A minibinder against a bacterial aldolase

The starting design is a 66-residue minibinder that lays its first strand alongside a strand of its target, bacterial 2-dehydro-3-deoxy-phosphogluconate aldolase, and rests its first helix on the neighbouring surface. All structures and binding effects here are computed, not measured.

Target sequence: MAKALVAGGVRVLEVTLRTECALEAIRAIAKEVPDAIVGAGTVTNVEQLKAVTEAGAQFAISPGLTESLLKAATEDGTIPLIPGISTVSELMLGMQYGLKEFKFFPAEANGGVKALQAIAGPFGHIRFWPDRRYLSGQLP

Starting binder sequence: QEIKPNASVYLRIDSDDIALIMDSLMTFARLVKARKAGDMDRAQRALDRLERLARDYSEVELDVRN

In silico complex, binder last:
Amino acid sequence: MAKALVAGGVRVLEVTLRTECALEAIRAIAKEVPDAIVGAGTVTNVEQLKAVTEAGAQFAISPGLTESLLKAATEDGTIPLIPGISTVSELMLGMQYGLKEFKFFPAEANGGVKALQAIAGPFGHIRFWPDRRYLSGQLP
Amino acid sequence: QEIKPNASVYLRIDSDDIALIMDSLMTFARLVKARKAGDMDRAQRALDRLERLARDYSEVELDVRN
């Protein structure tokens, strides 16, 4: 997943699970636009993670992490989870489950790039999912 | 912005407005299909619409890397 997103020509669509139509939208894009890598955003529990997996999403983004979500993502044959973290302890928990890719969330409220560099500095092999806001700067 | 044939396009929709969701996703689908077909005029029109949506609605985030 991460390598495909880095390769040129990647077409990534993230649909946030705010409404019930989000699952239908994910299903339609996954079926009708196979050249797109569609993912689900704001996955907060195992039921949602399984639902978006069944809908055909290729990755899931969560605003945070829990052990139940991490177990499902690593043990139950779901799509890859890229969880949000705000602290070193959250990062270490995700790493304990073998995850190597994370999102720094919410980046601006947590101190932006400077805070992310401080959190990530002890961990050389961790990648943070490209977020337009922290890749292009801290401020709106 | 003029789109290159192999540009990476990232679209994020974070909305409870069904019409905005469907407009954005259908436009994104047209962009992907047009580019696959080599129809760069249609691809450019779709990208222009996505850029307008992202400009007009904070719920729509678009990132294009040529």

Binder Val9, Leu11 and Ile13 make backbone hydrogen bonds along the target strand from Val10 to Thr16. From the binder's helix, Leu25 and Phe28 cover target Leu13. Salt bridges join binder Arg12, Asp14 and Lys36 to target Glu14, Arg18 and Asp35, respectively. Each variant is made from the running best, initially this design, and compared with it.

Put simply, Asp63→Ser is predicted to make this binder stick about as tightly as before. This second-strand position trades contact with target Arg132 for Leu135, which binder Tyr10 now also reaches. The exchange appears even and is not kept.

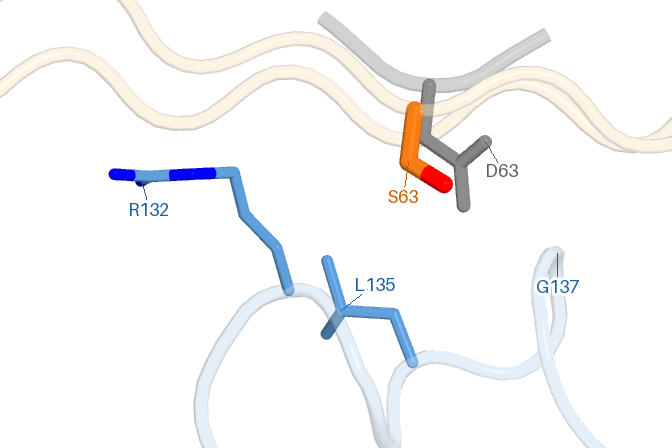
Asp63→Ser near target Arg132 and Leu135, with the old side chain gray, the new one orange and target residues blue. Dashes in these pictures mark polar contacts in a single prediction; the discussion ignores those that don't recur across predictions.

Introducing Ser15→Ile is expected to lower binding. The loop serine only grazes target Arg18 and Thr19, and the variant has no reliable placement, so the contacts leave the loss unexplained.

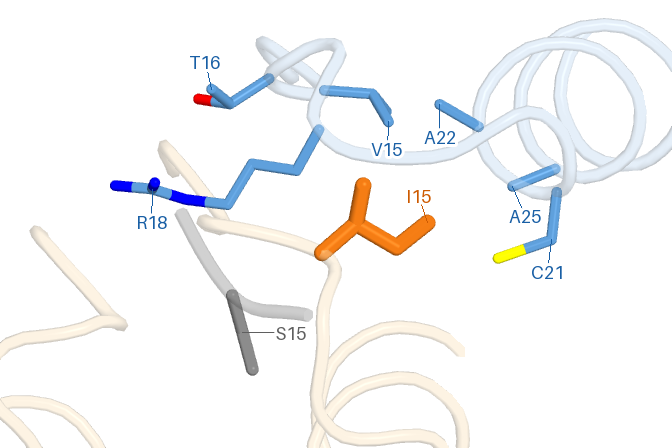
Ser15→Ile near target Thr16, Arg18 and Cys21.

The modelled interaction with the Asn6→Ser + Arg65→Tyr variant is essentially unaffected. Loop position 6 loses its backbone hydrogen bond to target Gly9, and second-strand position 65 its faint contact with target Pro130 and Leu135. Binder Asp16 replaces Asp14 in lying against target Arg18. The lost contacts seem dispensable, and the running best stands.

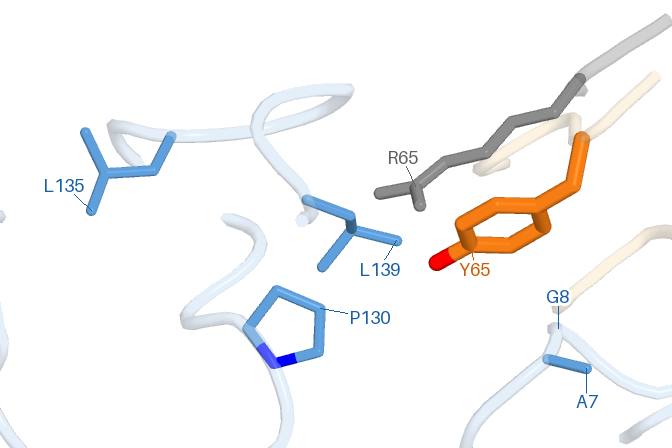
Arg65→Tyr near target Pro130 and Leu135.

Asn6→Gln + Ile13→Pro makes the predicted grip far weaker. Binder Asn6 originally bonds to target Gly9, while Ile13 touches target Leu13 and pairs with the backbone of Glu14 and Thr16. No dependable arrangement remains. Proline lacks the amide hydrogen used in strand pairing, making it the likelier cause, though it is not tested alone.

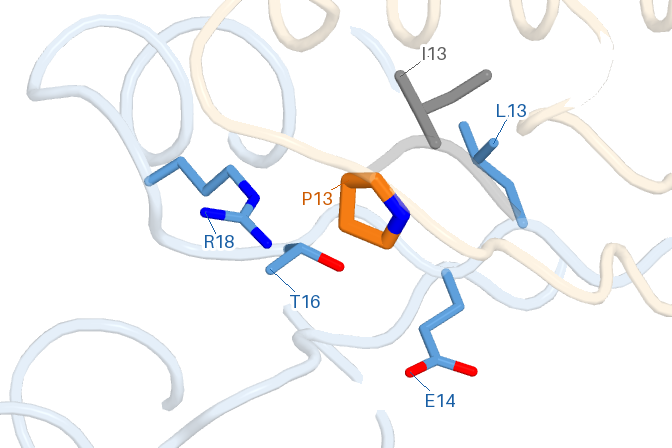
Ile13→Pro, laid onto the earlier pose, near target Leu13, Glu14 and Thr16.

Introducing Ser8→Pro lowers computed binding. This first-strand serine hydrogen-bonds to the backbone of target Gly9. Proline can donate no such bond and restricts the strand's shape, which may be why the variant's placement is uncertain.

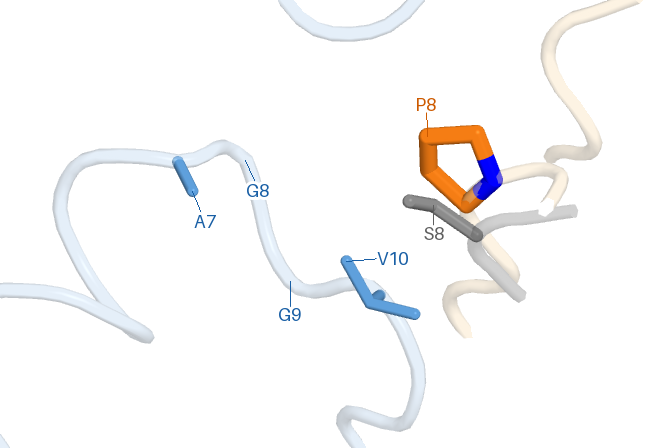
Ser8→Pro near target Gly9 and Val10.

The predicted interaction with the Tyr10→Asn variant suffers. From the middle of the binder strand, tyrosine lies over target Val12 and Glu14 and hydrogen-bonds to the latter. Asparagine probably lacks the surface and reach to do both, and no clear binding mode emerges.

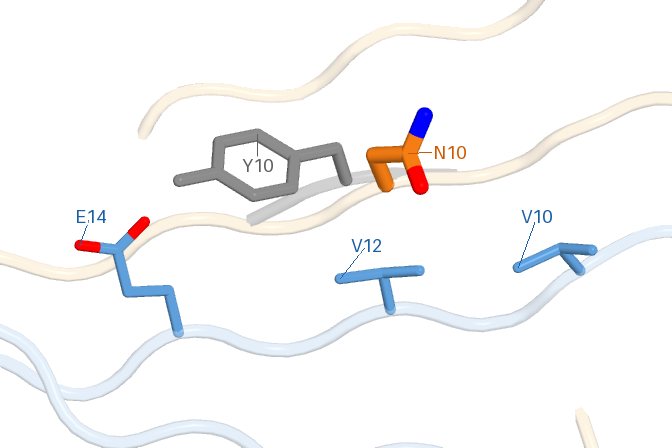
Tyr10→Asn near target Val12 and Glu14.

Put simply, Arg35→Leu + Asn66→Tyr is predicted to make the binder stick far more tightly. Arg35, in the first helix, holds a positive charge against target Arg11. Leucine keeps that contact without the repulsion and adds target Leu5 and Val6. At the previously unengaged binder terminus, Tyr66 meets target Met1, Ala4 and Leu5. The binder shifts, bringing its Tyr10 to target Trp129 and its Met40 to target Lys3, while its Asn6 releases target Gly9. Charge relief and new nonpolar contact may both contribute, and the pair is carried forward as the running best.

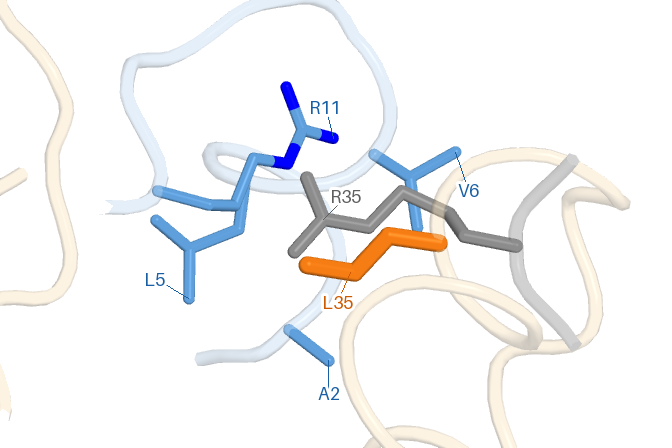
Arg35→Leu near target Leu5, Val6 and Arg11.

Introducing Val9→Asp sharply lowers predicted binding. Valine pairs with the backbone of target Val10 and Val12, whereas the variant cannot be placed reliably. Aspartate is a poor strand former, and its charge is probably costly in these nonpolar surroundings.

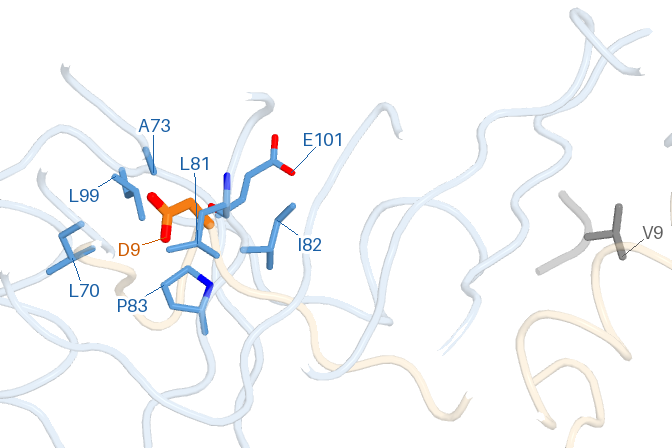
Val9→Asp, laid onto the earlier pose, with target Leu81, Ile82 and Pro83.

The computed interaction with the Val9→Glu variant suffers greatly. Pairing with target Val10 and Val12 again gives way to an uncertain arrangement. A longer side chain brings no rescue, suggesting that this strand position tolerates negative charge poorly.

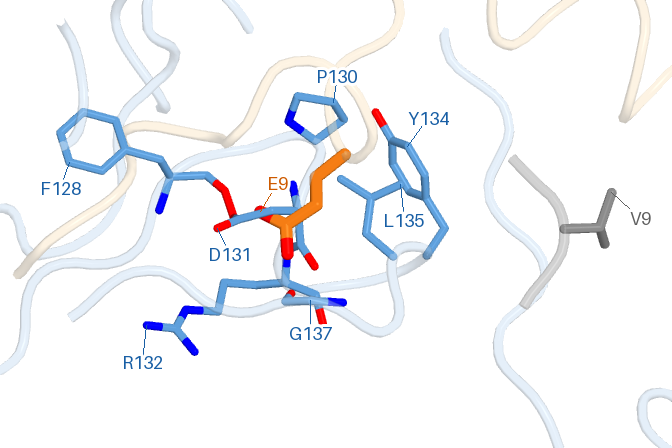
Val9→Glu, laid onto the earlier pose, with target Phe128, Pro130 and Arg132.

Met40→Leu leaves the predicted grip much as it was. In the second helix, leucine retains methionine's contact with target Lys3 and adds Val6. Either nonpolar residue seems adequate, and methionine stays.

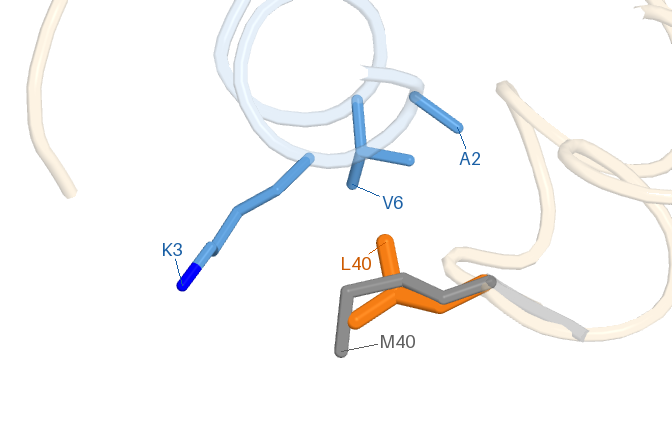
Met40→Leu near target Lys3 and Val6.

Introducing Pro5→Met + Phe28→Leu is expected to lower binding greatly. The helix phenylalanine spans target Arg11, Val12, Leu13 and Ala36, but leucine merely brushes Val10. In a shifted pose, binder Met5 gives an idle loop position contacts with target Glu101 and Trp129, and binder Ile18 reaches target Cys21, yet strand hydrogen bonds to target Val10 and Thr16 disappear. Losing the broad aromatic ring is a plausible cause, although the substitutions are not separated.

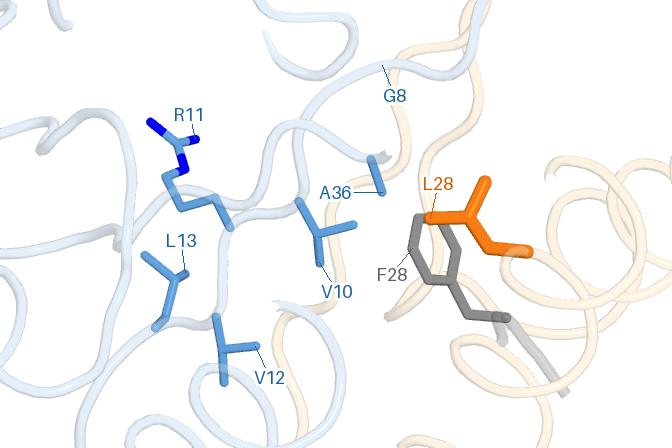
Phe28→Leu near target Val10, Arg11, Leu13 and Ala36.

The modelled interaction with the Leu11→Arg variant suffers severely. Leucine pairs with the backbone of target Val12 and Glu14 and leans on target Leu13. Arginine would probably force a long, charged group into this nonpolar junction, and no convincing complex results.

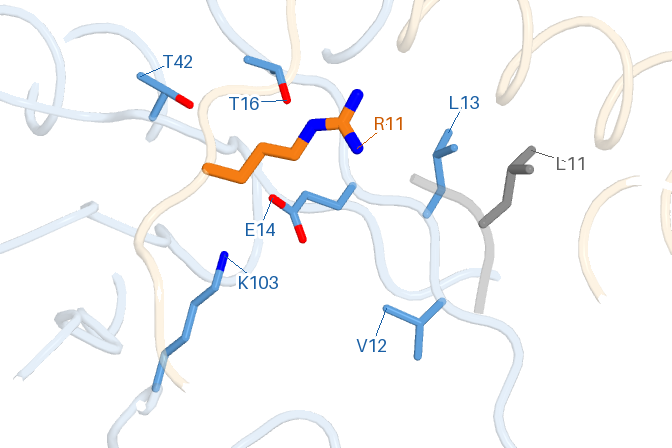
Leu11→Arg, laid onto the earlier pose, near target Val12, Leu13 and Glu14.

Put simply, Leu11→Val is predicted to make the binder stick far more tightly. Valine keeps the same backbone bonds and the contact with target Leu13, but the binder resettles, and its Pro5 and Ala7 backbones now hydrogen-bond to target Arg11. Binder Leu25, Val32 and Leu35 lose touch with target Leu13, Asp35 and Leu5, respectively. The smaller, beta-branched residue favors strand geometry and may allow a better fit. This variant becomes the running best.

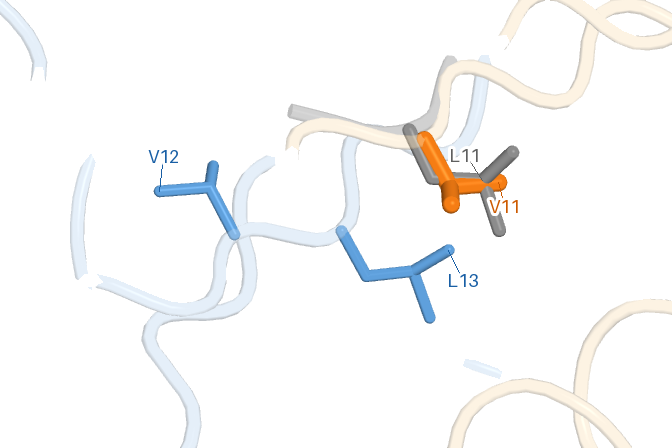
Leu11→Val near target Val12 and Leu13.

Introducing Lys36→Arg greatly lowers computed binding. The helix lysine forms a salt bridge with target Asp35, while arginine finds no lasting partner. The pose moves, and binder Leu35 leaves target Arg11. Since the charge is unchanged, side-chain shape appears to matter here.

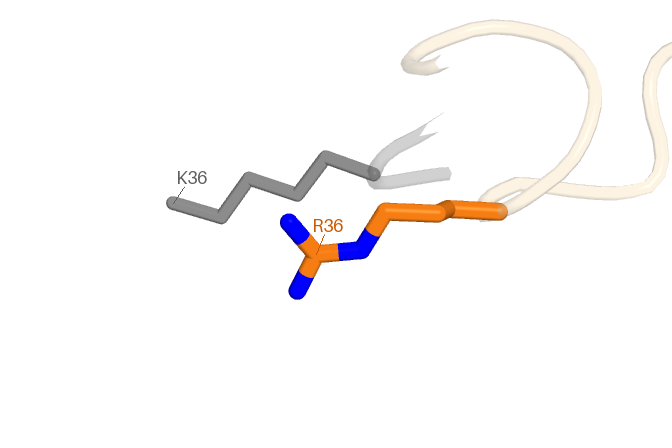
Lys36→Arg, with the old binder laid onto the new pose and no target residue close enough to draw.

The predicted interaction with the Val11→Leu + Asp16→Glu variant suffers heavily. In the loop, glutamate rests against target Arg18 and Thr19, which aspartate only skims. Leucine preserves the strand pairing, but the hydrogen bonds from binder Pro5 and Ala7 to target Arg11 vanish, and binder Ala7 replaces Ser8 in bonding to target Val10. The earlier single substitution at position 11 points to the return of leucine as the likely cause.

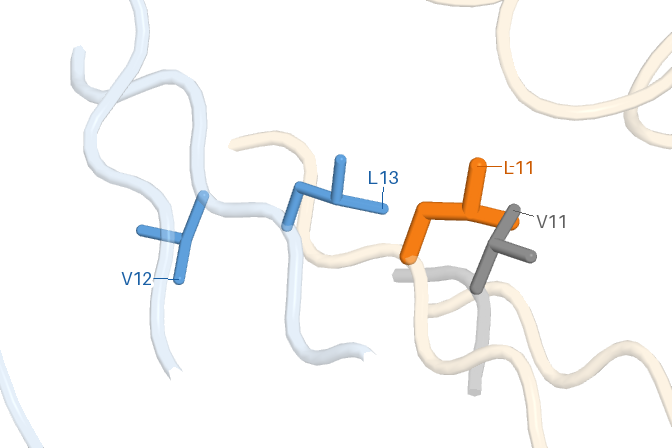
Val11→Leu near target Val12 and Leu13.

Asp16→Glu + Leu25→Ala makes the expected grip far weaker. Binder Asp16 hardly engages the target, whereas Leu25 sits against Ala25 and Ile29 of a target helix. The variant has no trustworthy placement. Alanine may leave a gap between the helices, but glutamate, never tested alone, could share the blame.

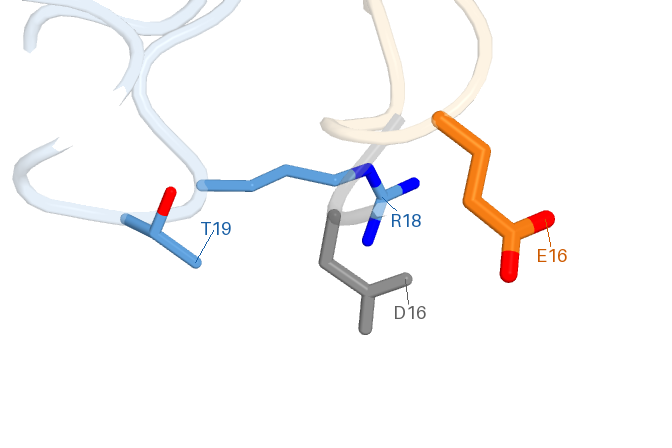
Asp16→Glu, laid onto the earlier pose, near target Arg18 and Thr19.

Introducing Arg12→Met + Val32→Ile sharply lowers predicted binding. On the binder strand, Arg12 forms a salt bridge with target Glu14 despite the like charge of nearby target Lys103. On the helix, Val32 fits against target Arg11 and Val33. Methionine cannot keep the bridge and isoleucine adds bulk, so either might explain the lack of a well-defined complex.

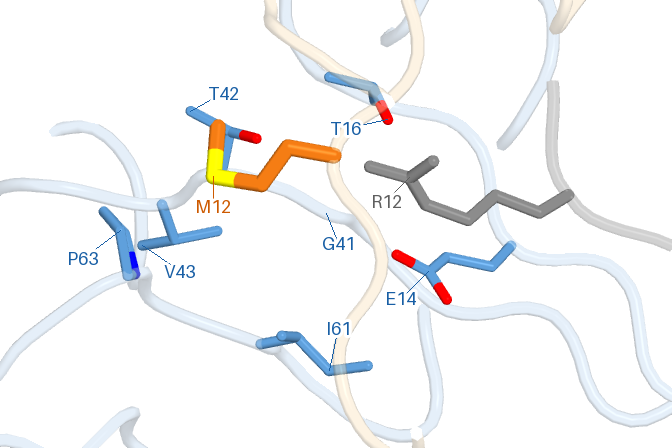
Arg12→Met, laid onto the earlier pose, near target Glu14 and Thr16.

The modelled interaction with the Pro5→Asn + Val32→Glu variant suffers. Glutamate keeps contact with target Val33, adds Ala36 and forms a salt bridge with Arg11, but also approaches the negative target Asp35. As the binder shifts, its positions 5 and 7 lose their bonds to target Arg11, and its Ala7 displaces Ser8 at target Val10. New contacts with target Ala4 and Leu5 apparently do not compensate, and neither substitution can be blamed alone.

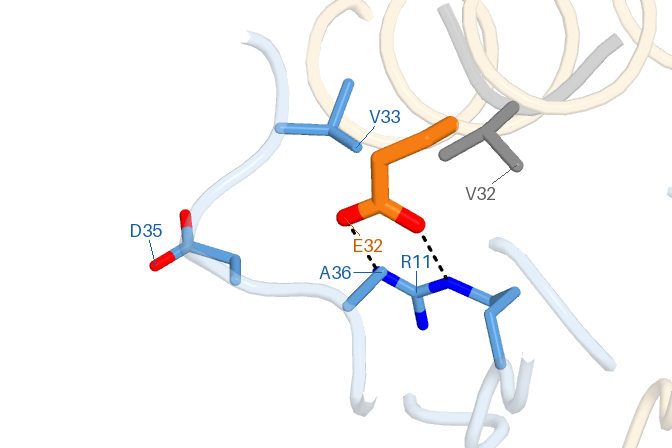
Val32→Glu near target Arg11, Val33, Asp35 and Ala36.

Put simply, Ile13→Leu is predicted to leave the binder sticking much as before. Leucine preserves the contact with target Leu13 and the strand pairing with Glu14 and Thr16. An added hydrogen bond to target Thr16 and new helix contacts with target Ile29 and Asp35 bring no clear advantage, so isoleucine stays.

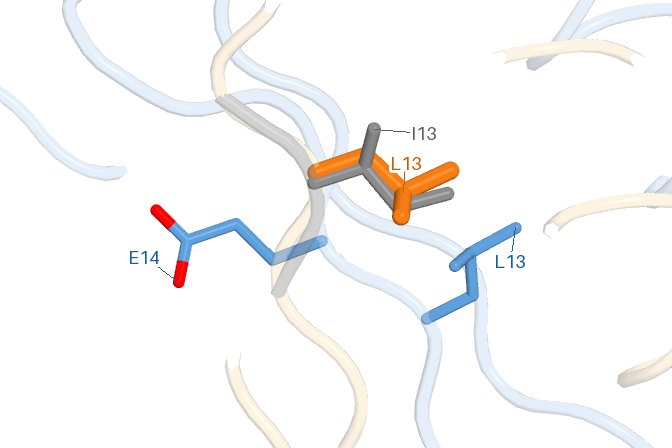
Ile13→Leu near target Leu13 and Glu14.

The best design overall carries Leu11→Val + Arg35→Leu + Asn66→Tyr. Its predicted binding is far better than that of the starting design, and its interface is modelled with confidence.

Final binder sequence: QEIKPNASVYVRIDSDDIALIMDSLMTFARLVKALKAGDMDRAQRALDRLERLARDYSEVELDVRY

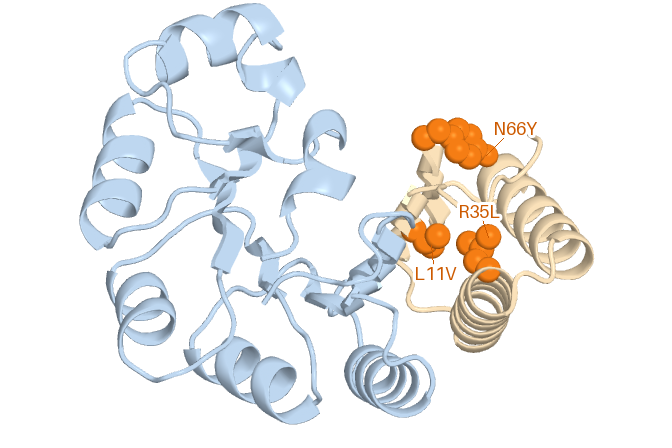
The final complex, with the target pale blue, the binder pale orange and side chains that differ from the start as orange spheres.

Against this target, the predictions favor a binder strand that pairs with target Val10 through Thr16 and carries nonpolar side chains at alternating positions: valine at 9, valine in preference to leucine at 11, and isoleucine or leucine at 13. Binder Tyr10 supplies a broad ring and a hydrogen bond, while binder Arg12 and Asp14 complement target Glu14 and Arg18. On the binder helix, the favored set is nonpolar Leu25, aromatic Phe28 and compact Val32, with lysine in preference to arginine at 36, facing target Asp35. Uncharged binder Leu35 beside target Arg11 is favored together with Tyr66, although that tyrosine holds no steady contact in the final complex. Binder positions 40, 63 and 65 tolerate the replacements tried.

The predictions disfavor proline in the pairing strand, acidic residues at binder position 9, arginine at 11, asparagine at 10 and isoleucine at 15. Smaller side chains at 25 or 28, a negative charge at 32 and loss of the positive charge at 12 also look unfavorable, though that evidence comes only from paired substitutions.